Nanobody variants against the PRC barrel domain of RimM

The target was the PRC barrel domain of ribosome maturation factor RimM from Nitrosomonas europaea: EDGYYWTDLIGISVVNMQGEPLGTVAGLFETGANDVLRVRLSGSSKDELIPFVDQVIRQVDLESRQITVDWELGY

The starting binder was a nanobody (VHH): QLQLVESGGGLVQAGGSLRLSCTASGSLGGAGWFRQGPGKEREFVAVINRSGSTTYYVDSVKGRFTISRDNAKNTLYLQMNSLKSEDTAVYYCAAHSSSDSEQIYWGKGTRVTVSS

Predicted structure:
């Protein structure tokens, strides 16, 4: 299989649709049919689960090392 | 170590409803419901943020299933309405512990069978 995309994602910045930082990628949890992105929240040891699907993952920019997600933390 | 126990599964006719519960031995972080049908790979069904304010559903269940949580009771719920035979699966909850967010914990699963 060509390159392992989730290893390229580790540590990439995660921002919401307004460009506000949520955290950094801690991993990709593969379930077989669909995947879930683990995001280490900014300034925290806590992770958030974010669906790794086109409706939520709006942009993956490996050059600028940023992922834009349609997700909120609710605080 | 976070322990997760699912309940509420069973046999139900198409068009019926079931409510799944997932009770945790400690506080939950990010969480979701997953399922694995006969001969299929496991898939997430619904994901919910740690406060319960943001949710996402796969298209096949959108409008029929509702994920929710009660953080005071360390419990995650899945209300399943308008069930279809395609929803037959073992349903699992999975979550981060709020105190150890580097590991995802899984329940043993609860079986849902939807008959026509």
């Amino acid at each position: 299989e060509d390159g392992y995309y989730w290893t390229d994602l580790i540590g990439i910045s995660v921002v919401n649709m307004q460009g506000e930082p949520l955290g950094t990628v801690a991993g990709l949890f593969e379930t077989g049919a669909n995947d879930v992105l683990r995001v280490r929240l900014s300034g925290s040891s806590k992770d958030e689960l974010i669906p790794f699907v086109d409706q939520v993952i709006r942009q993956v920019d490996l050059e600028s090392r940023q992922i834009t997600v349609d997700w909120e933390l609710g605080y | 170590q976070l322990q997760l126990v699912e309940s509420g599964g069973g046999l139900v006719q198409a068009g019926g409803s079931l409510r799944l519960s997932c009770t945790a031995s400690g506080s939950l972080g990010g969480a979701g419901w997953f399922r694995q049908g006969p001969g299929k790979e496991r898939e997430f069904v619904a994901v919910i943020n740690r406060s319960g304010s943001t949710t996402y559903y796969v298209d096949s269940v959108k409008g029929r299933f509702t994920i929710s949580r009660d953080n005071a009771k360390n419990t995650l719920y899945l209300q399943m309405n308008s069930l279809k035979s395609e929803d037959t699966a073992v349903y699992y909850c999975a979550a981060h512990s709020s105190s150890d967010s580097e590991q995802i914990y899984w329940g043993k699963g609860t079986r849902v069978t939807v008959s026509s």

All structures and binding outcomes here were predicted from modeled complexes, and none was measured. Residues are numbered sequentially along each chain, without an antibody numbering scheme.

The site spanned strands and loops of the target. Its nonpolar surface included Phe29, Val36, Leu49, Pro51, Val53, Val56 and Trp71. Alongside lay the charged target residues Arg38, Lys46, Asp47 and Glu48, while the loop from Glu72 to Gly74 offered backbone groups for hydrogen bonds. Each step was compared with the baseline, the best design up to that point, and its mutations were dropped unless they improved on it.

Step 1 combined T54R and H96Y. In the starting binder, Thr54 rested on target Trp71, and His96 lay against target Arg38, Asp47 and Leu49. The pair was expected to hurt binding. The model could not place the variant reliably. Both replacements were larger, so crowding was possible, but neither could be singled out.

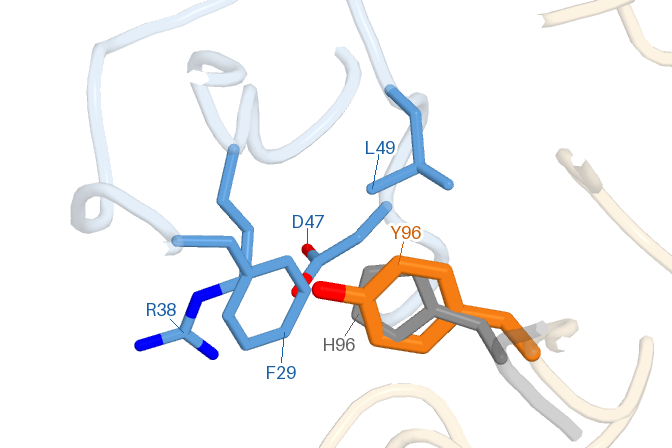
H96Y is shown near target Phe29, Arg38, Asp47 and Leu49, with the old side chain gray, the new one orange and the target's residues blue. Throughout, dashed lines are the polar contacts of just the one model drawn; the text counts only contacts that most of the models share.

Step 2 introduced R50K and S51W. Binder Arg50 touched target Leu41 and the like-charged Lys46, and its backbone hydrogen-bonded to Glu48. Binder Ser51 bonded to the backbone of target Leu73 and touched Gly74. By the model, the variant was far less likely to bind. No dependable complex emerged. Lysine kept the charge, so trading a small hydroxyl for a bulky indole beside the loop seemed the likelier cause, though it was not tested alone.

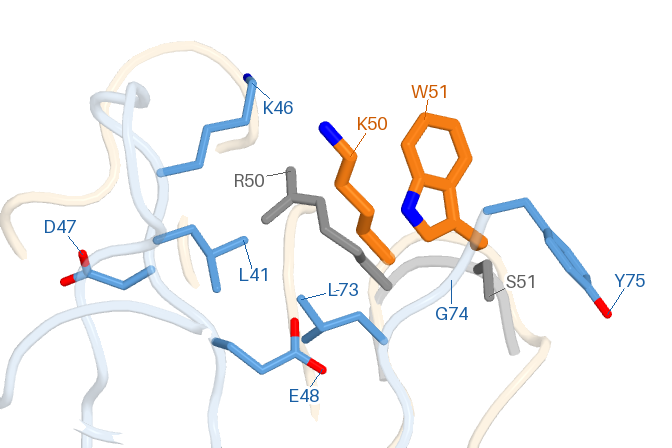
R50K and S51W are shown with target residues including Lys46, Glu48, Leu73 and Gly74.

Step 3 tried T54N and H96I, replacing the threonine on target Trp71 and the histidine against target Arg38, Asp47 and Leu49. The variant was about level by the score, and the baseline stayed. Both new residues kept their predecessors' partners, suggesting that these contacts did not strictly require threonine or histidine.

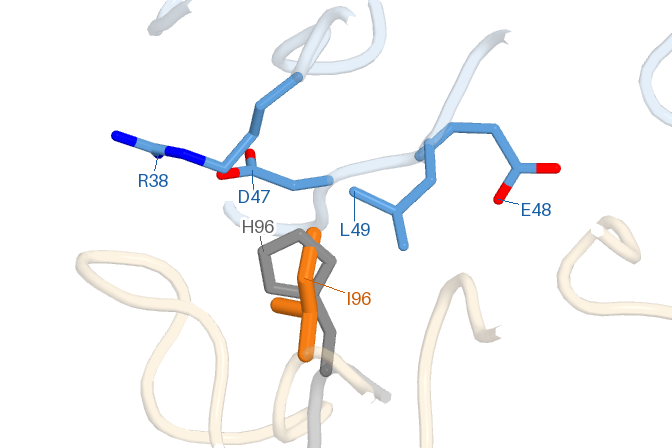
H96I appears beside target Arg38, Asp47, Glu48 and Leu49.

Step 4 made G30A, at a binder glycine that only grazed target Asp47, Glu48 and Leu49. The result was inferior by the score. Its placement was uncertain, leaving no contacts to explain the cost of an added methyl group.

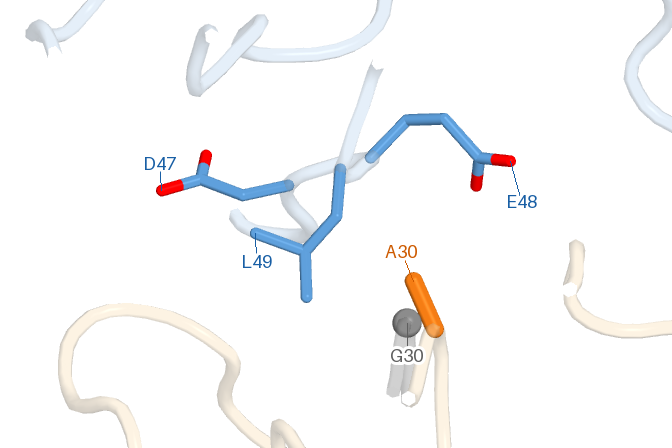
G30A is drawn with target Asp47, Glu48 and Leu49.

Step 5 tested I48W, where the binder's isoleucine had marginal contact with target Trp71. This mutation was expected to hurt. There was no trustworthy bound structure. Since the isoleucine contributed little directly, the larger ring may have disturbed the nanobody's own packing.

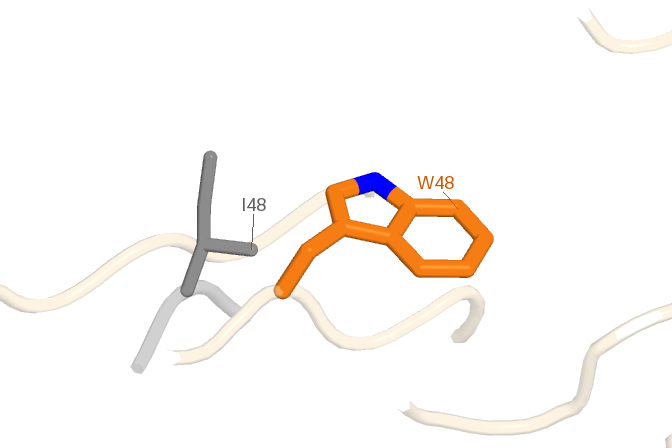
I48W is shown with no target residue near enough to be drawn.

Step 6 paired G30R with N49H. Binder Gly30 skirted target residues 47 to 49, while Asn49 leaned on target Trp71 and hydrogen-bonded to the backbone of Glu72. The score rated the pair far inferior. The model settled on no reliable arrangement. Losing the asparagine's bond was one plausible cost, inseparable here from the effect of the arginine.

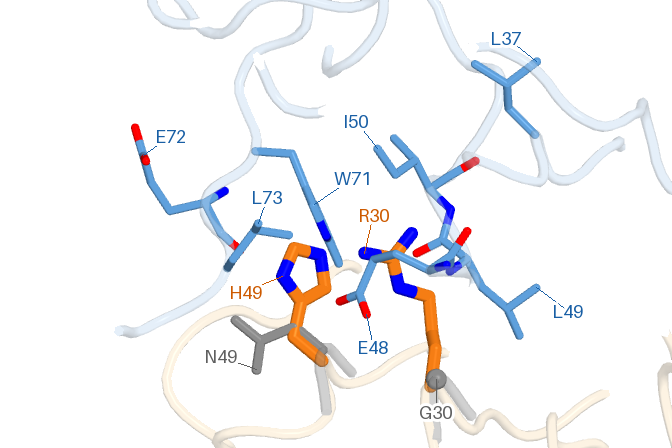
G30R and N49H are laid onto the baseline's pose, near target Glu48, Leu49, Trp71 and Glu72.

Step 7 combined S98D and I104L. Binder Ser98 just reached target Lys46, and Ile104 sat against target Phe29 and Arg38. This variant was far more likely to bind, by the model, and became the baseline, carrying both mutations forward. Asp98 now pressed against Lys46, while Leu104 kept Phe29 and exchanged Arg38 for target Leu49. Binder Ser51 also gained a hydrogen bond to the backbone of target Gly74. An acid beside a lysine and a leucine among nonpolar neighbors both made chemical sense, but their shares of the gain were unknown.

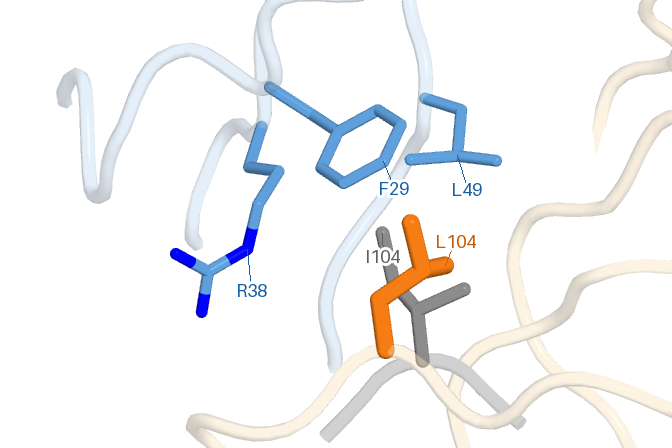
I104L is shown among target Phe29, Arg38 and Leu49.

Step 8 introduced N49I and S51T. In the baseline, binder Asn49 touched target Trp71 and bonded to the backbone of Glu72 and Leu73, while binder Ser51 bonded to that of Leu73 and Gly74. The mutations were expected to hurt. Ile49 contacted target Glu48, Trp71 and Leu73 without hydrogen bonds, and Thr51 scarcely reached Gly74. Binder Thr54 gained a bond to the Glu72 backbone, but this and the new packing apparently did not make up for the lost polar contacts.

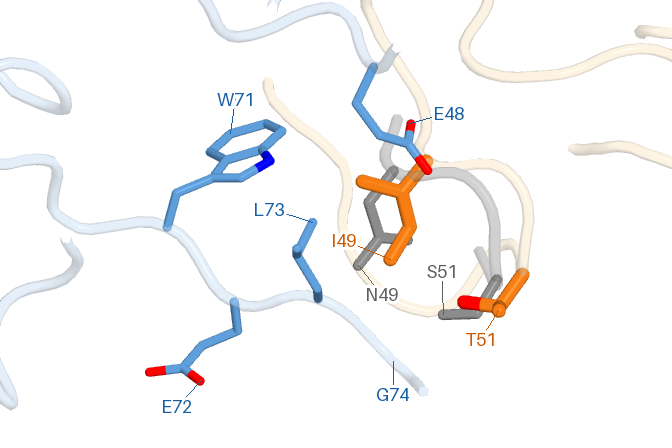
N49I and S51T appear with target Glu48 and Trp71 through Gly74.

Step 9 tried R50Y and Y56L. Binder Arg50 lay by target Leu41, Lys46 and Glu48, and Tyr56 covered target Pro51, Val53, Val56 and Trp71. The model made this variant less likely to bind. Tyr50 kept Lys46 and the backbone bond to Glu48 but lost Leu41, and Leu56 lost Val53. Binder Asp98 formed a salt bridge with Lys46, yet Phe34, Arg42 and Phe44 of the binder all gave up contacts. Thinner packing may have outweighed the better charge pairing.

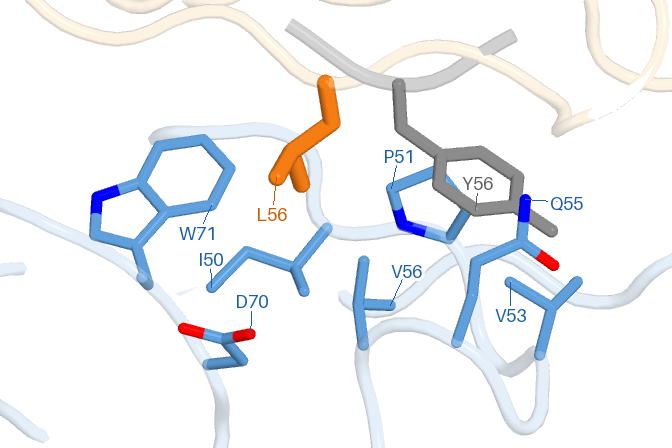
Y56L is drawn with target residues including Pro51, Val53, Val56 and Trp71.

Step 10 paired G29R with D98K. Binder Gly29 brushed target Asp47, and Asp98 lay against target Lys46. The pair was expected to hurt greatly. No credible complex was obtained. Placing a lysine beside Lys46 probably turned attraction into repulsion, although the arginine could also have contributed.

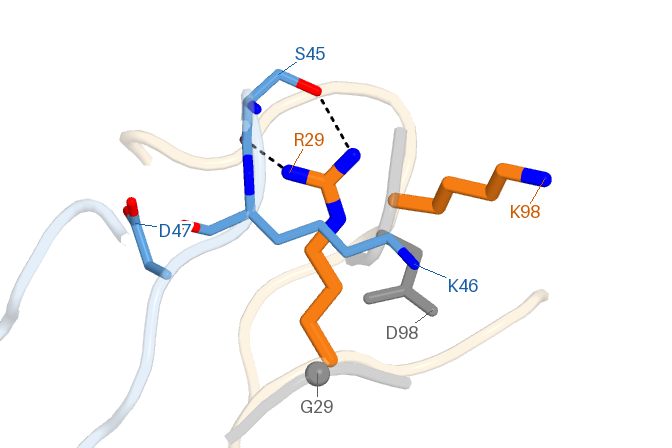
G29R and D98K are shown by target Ser45, Lys46 and Asp47.

Step 11 made G30N. In this baseline, binder Gly30 shared a backbone-to-backbone hydrogen bond with target Asp47. The variant was far inferior by the score. It could not be positioned with confidence, so whether asparagine disturbed that bond or something else remained unclear.

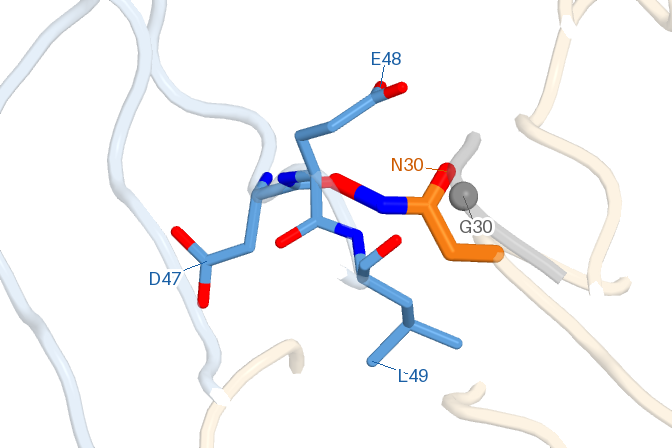
G30N appears next to target Asp47, Glu48 and Leu49.

Step 12 tested S101R, at a binder serine in light contact with target Arg38, Arg40, Ser45 and Asp47. By the model, binding became far less likely. The bound geometry was unresolved, but a long, positive side chain might have been both crowded and repelled near the target's arginines.

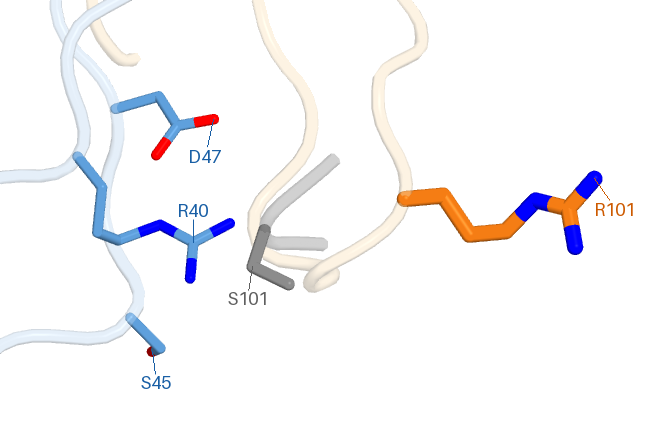
S101R is laid onto the baseline's pose beside target Arg40, Ser45 and Asp47.

Step 13 tried S101Q at the same serine, on the fringe of target Arg38, Arg40, Ser45 and Asp47. It was inferior by the score. Gln101 settled against Ser45, while binder Phe34 lost target Phe29 and binder Ser51 lost its bond to Gly74. Because glutamine is neutral, length as well as charge seemed to matter here.

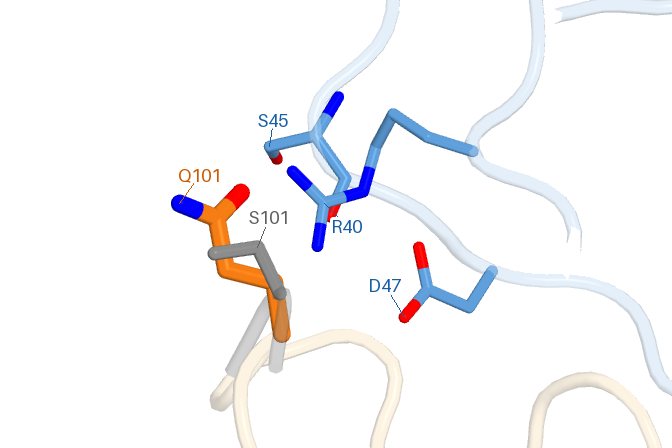
S101Q is shown with target Arg40, Ser45 and Asp47.

Step 14 introduced Y56I, replacing the binder ring that spanned target Pro51, Val53, Val56 and Trp71. The mutation was expected to hurt severely. The model offered no firm placement. Together with the leucine variant in step 9, this suggested that a smaller aliphatic side chain could not cover the patch as a broad aromatic ring did.

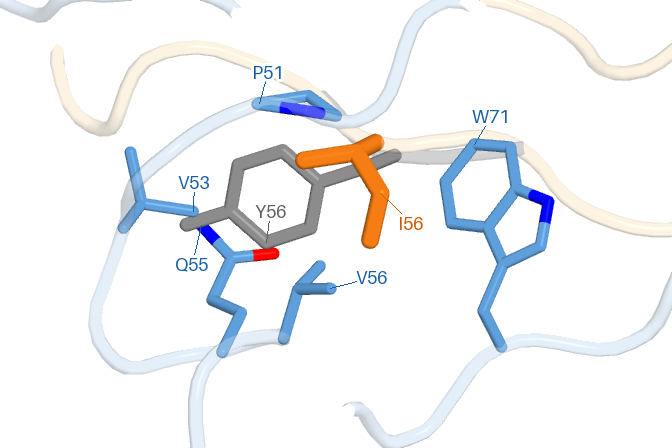
Y56I is drawn among target Pro51, Val53, Gln55, Val56 and Trp71.

Step 15 made R50F, where the binder's arginine touched target Leu41 and Lys46 and bonded through its backbone to Glu48. The variant was less likely to bind, by the model. Phe50 retained only Lys46, although binder Asp98 gained a salt bridge to that lysine and Thr54 a bond to the target's Glu72 backbone. As with tyrosine, the Leu41 contact disappeared, so arginine's reach may have been worth its nearness to a like charge.

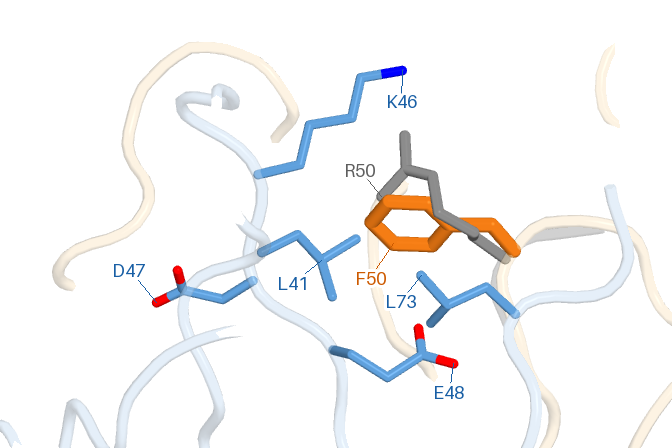
R50F appears with target residues including Leu41, Lys46 and Glu48.

Step 16 combined G30Y and T54S. Binder Gly30 had its backbone bond to target Asp47, and Thr54 rested on target Trp71. The pair was expected to make little difference and was not kept. Tyr30 lost that bond but reached target Val36, Leu49, Ile50, Pro51 and Trp71. Ser54 kept Trp71 and bonded to the Glu72 backbone, while binder Phe34 lost target Phe29 and Val36. Gains and losses may have canceled, and the result argued against a simple size limit at position 30.

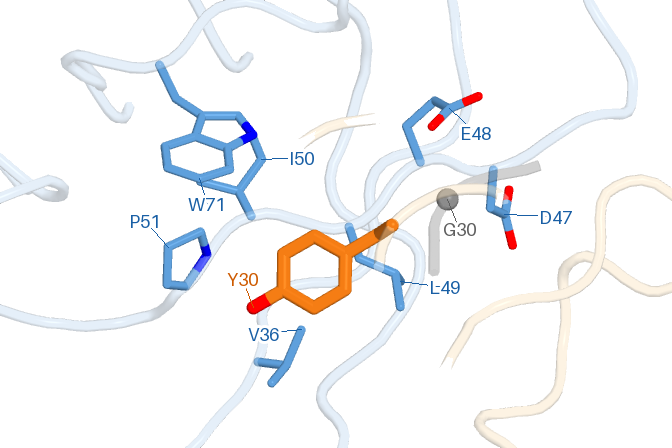
G30Y is shown with target residues including Val36, Leu49, Ile50, Pro51 and Trp71.

Step 17 tested N49Y, at the binder asparagine that touched target Trp71 and bonded to the backbone of Glu72 and Leu73. By the score, it was far inferior. No convincing complex resulted. Variants with histidine, isoleucine and tyrosine here had all fallen behind, consistent with a need for a compact amide facing the target's backbone.

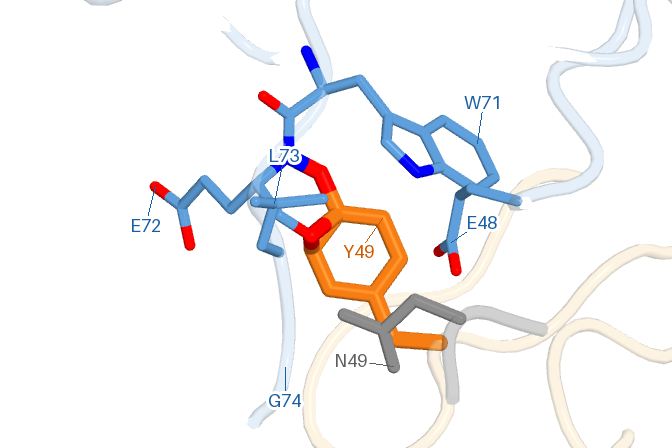
N49Y is drawn beside target Glu48 and Trp71 through Gly74.

Step 18 introduced H96L, where the binder's histidine lay against target Arg38, Asp47 and Leu49. The mutation was expected to help, and it joined the baseline. Leu96 kept Asp47 and Leu49, left Arg38, and added target Phe29 and Glu48. Binder Asp98 formed its salt bridge with Lys46 and Thr54 bonded to the Glu72 backbone, although Gly30 lost its bond to Asp47 and Phe34 lost some packing. Leucine probably suited the nonpolar surface of Phe29 and Leu49. Shape seemed to matter too, since isoleucine, tried with T54N on the starting design, had neither reached Phe29 nor brought a gain.

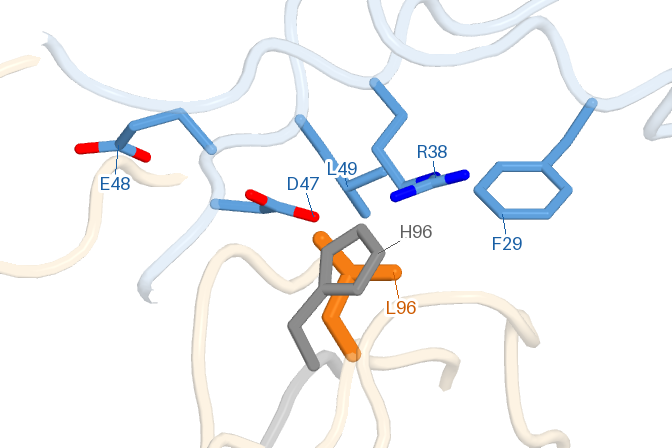
H96L appears among target Phe29, Arg38, Asp47, Glu48 and Leu49.

The best design overall carried H96L, S98D and I104L: QLQLVESGGGLVQAGGSLRLSCTASGSLGGAGWFRQGPGKEREFVAVINRSGSTTYYVDSVKGRFTISRDNAKNTLYLQMNSLKSEDTAVYYCAALSDSDSEQLYWGKGTRVTVSS

It was far superior to the start by the score, and its interface was predicted with moderate confidence.

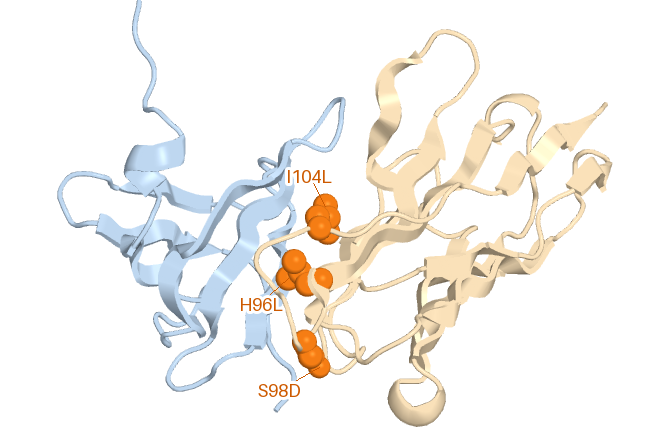
The whole final complex is shown with the target pale blue, the binder pale orange and the side chains changed by H96L, S98D and I104L as orange spheres.

Taken together, the predictions favored a binder that covered the target's nonpolar surface and matched the polar groups around it. Leucines at binder positions 96 and 104 met target Phe29 and Leu49, and aspartate at 98 paired with target Lys46, though the mutations at 98 and 104 were only assessed together. The aromatic Tyr56 was preferred over target Pro51, Val53, Val56 and Trp71, supported by binder Phe44 and Val47, which were never varied. Along the target loop from Glu72 to Gly74, the model favored the small hydrogen-bonding residues Asn49 and Ser51, while position 54 appeared to tolerate threonine, serine or asparagine. It also favored keeping a long arginine at 50 and a small serine at 101.

The predictions argued against aromatic replacements at binder positions 48 to 51, aliphatic ones at 56, long side chains at 101 and positive charge at 98 or 101, with some of that evidence coming from paired mutations. Glycine remained the safest predicted choice at 30, where only tyrosine, accompanied by T54S, had kept pace with it.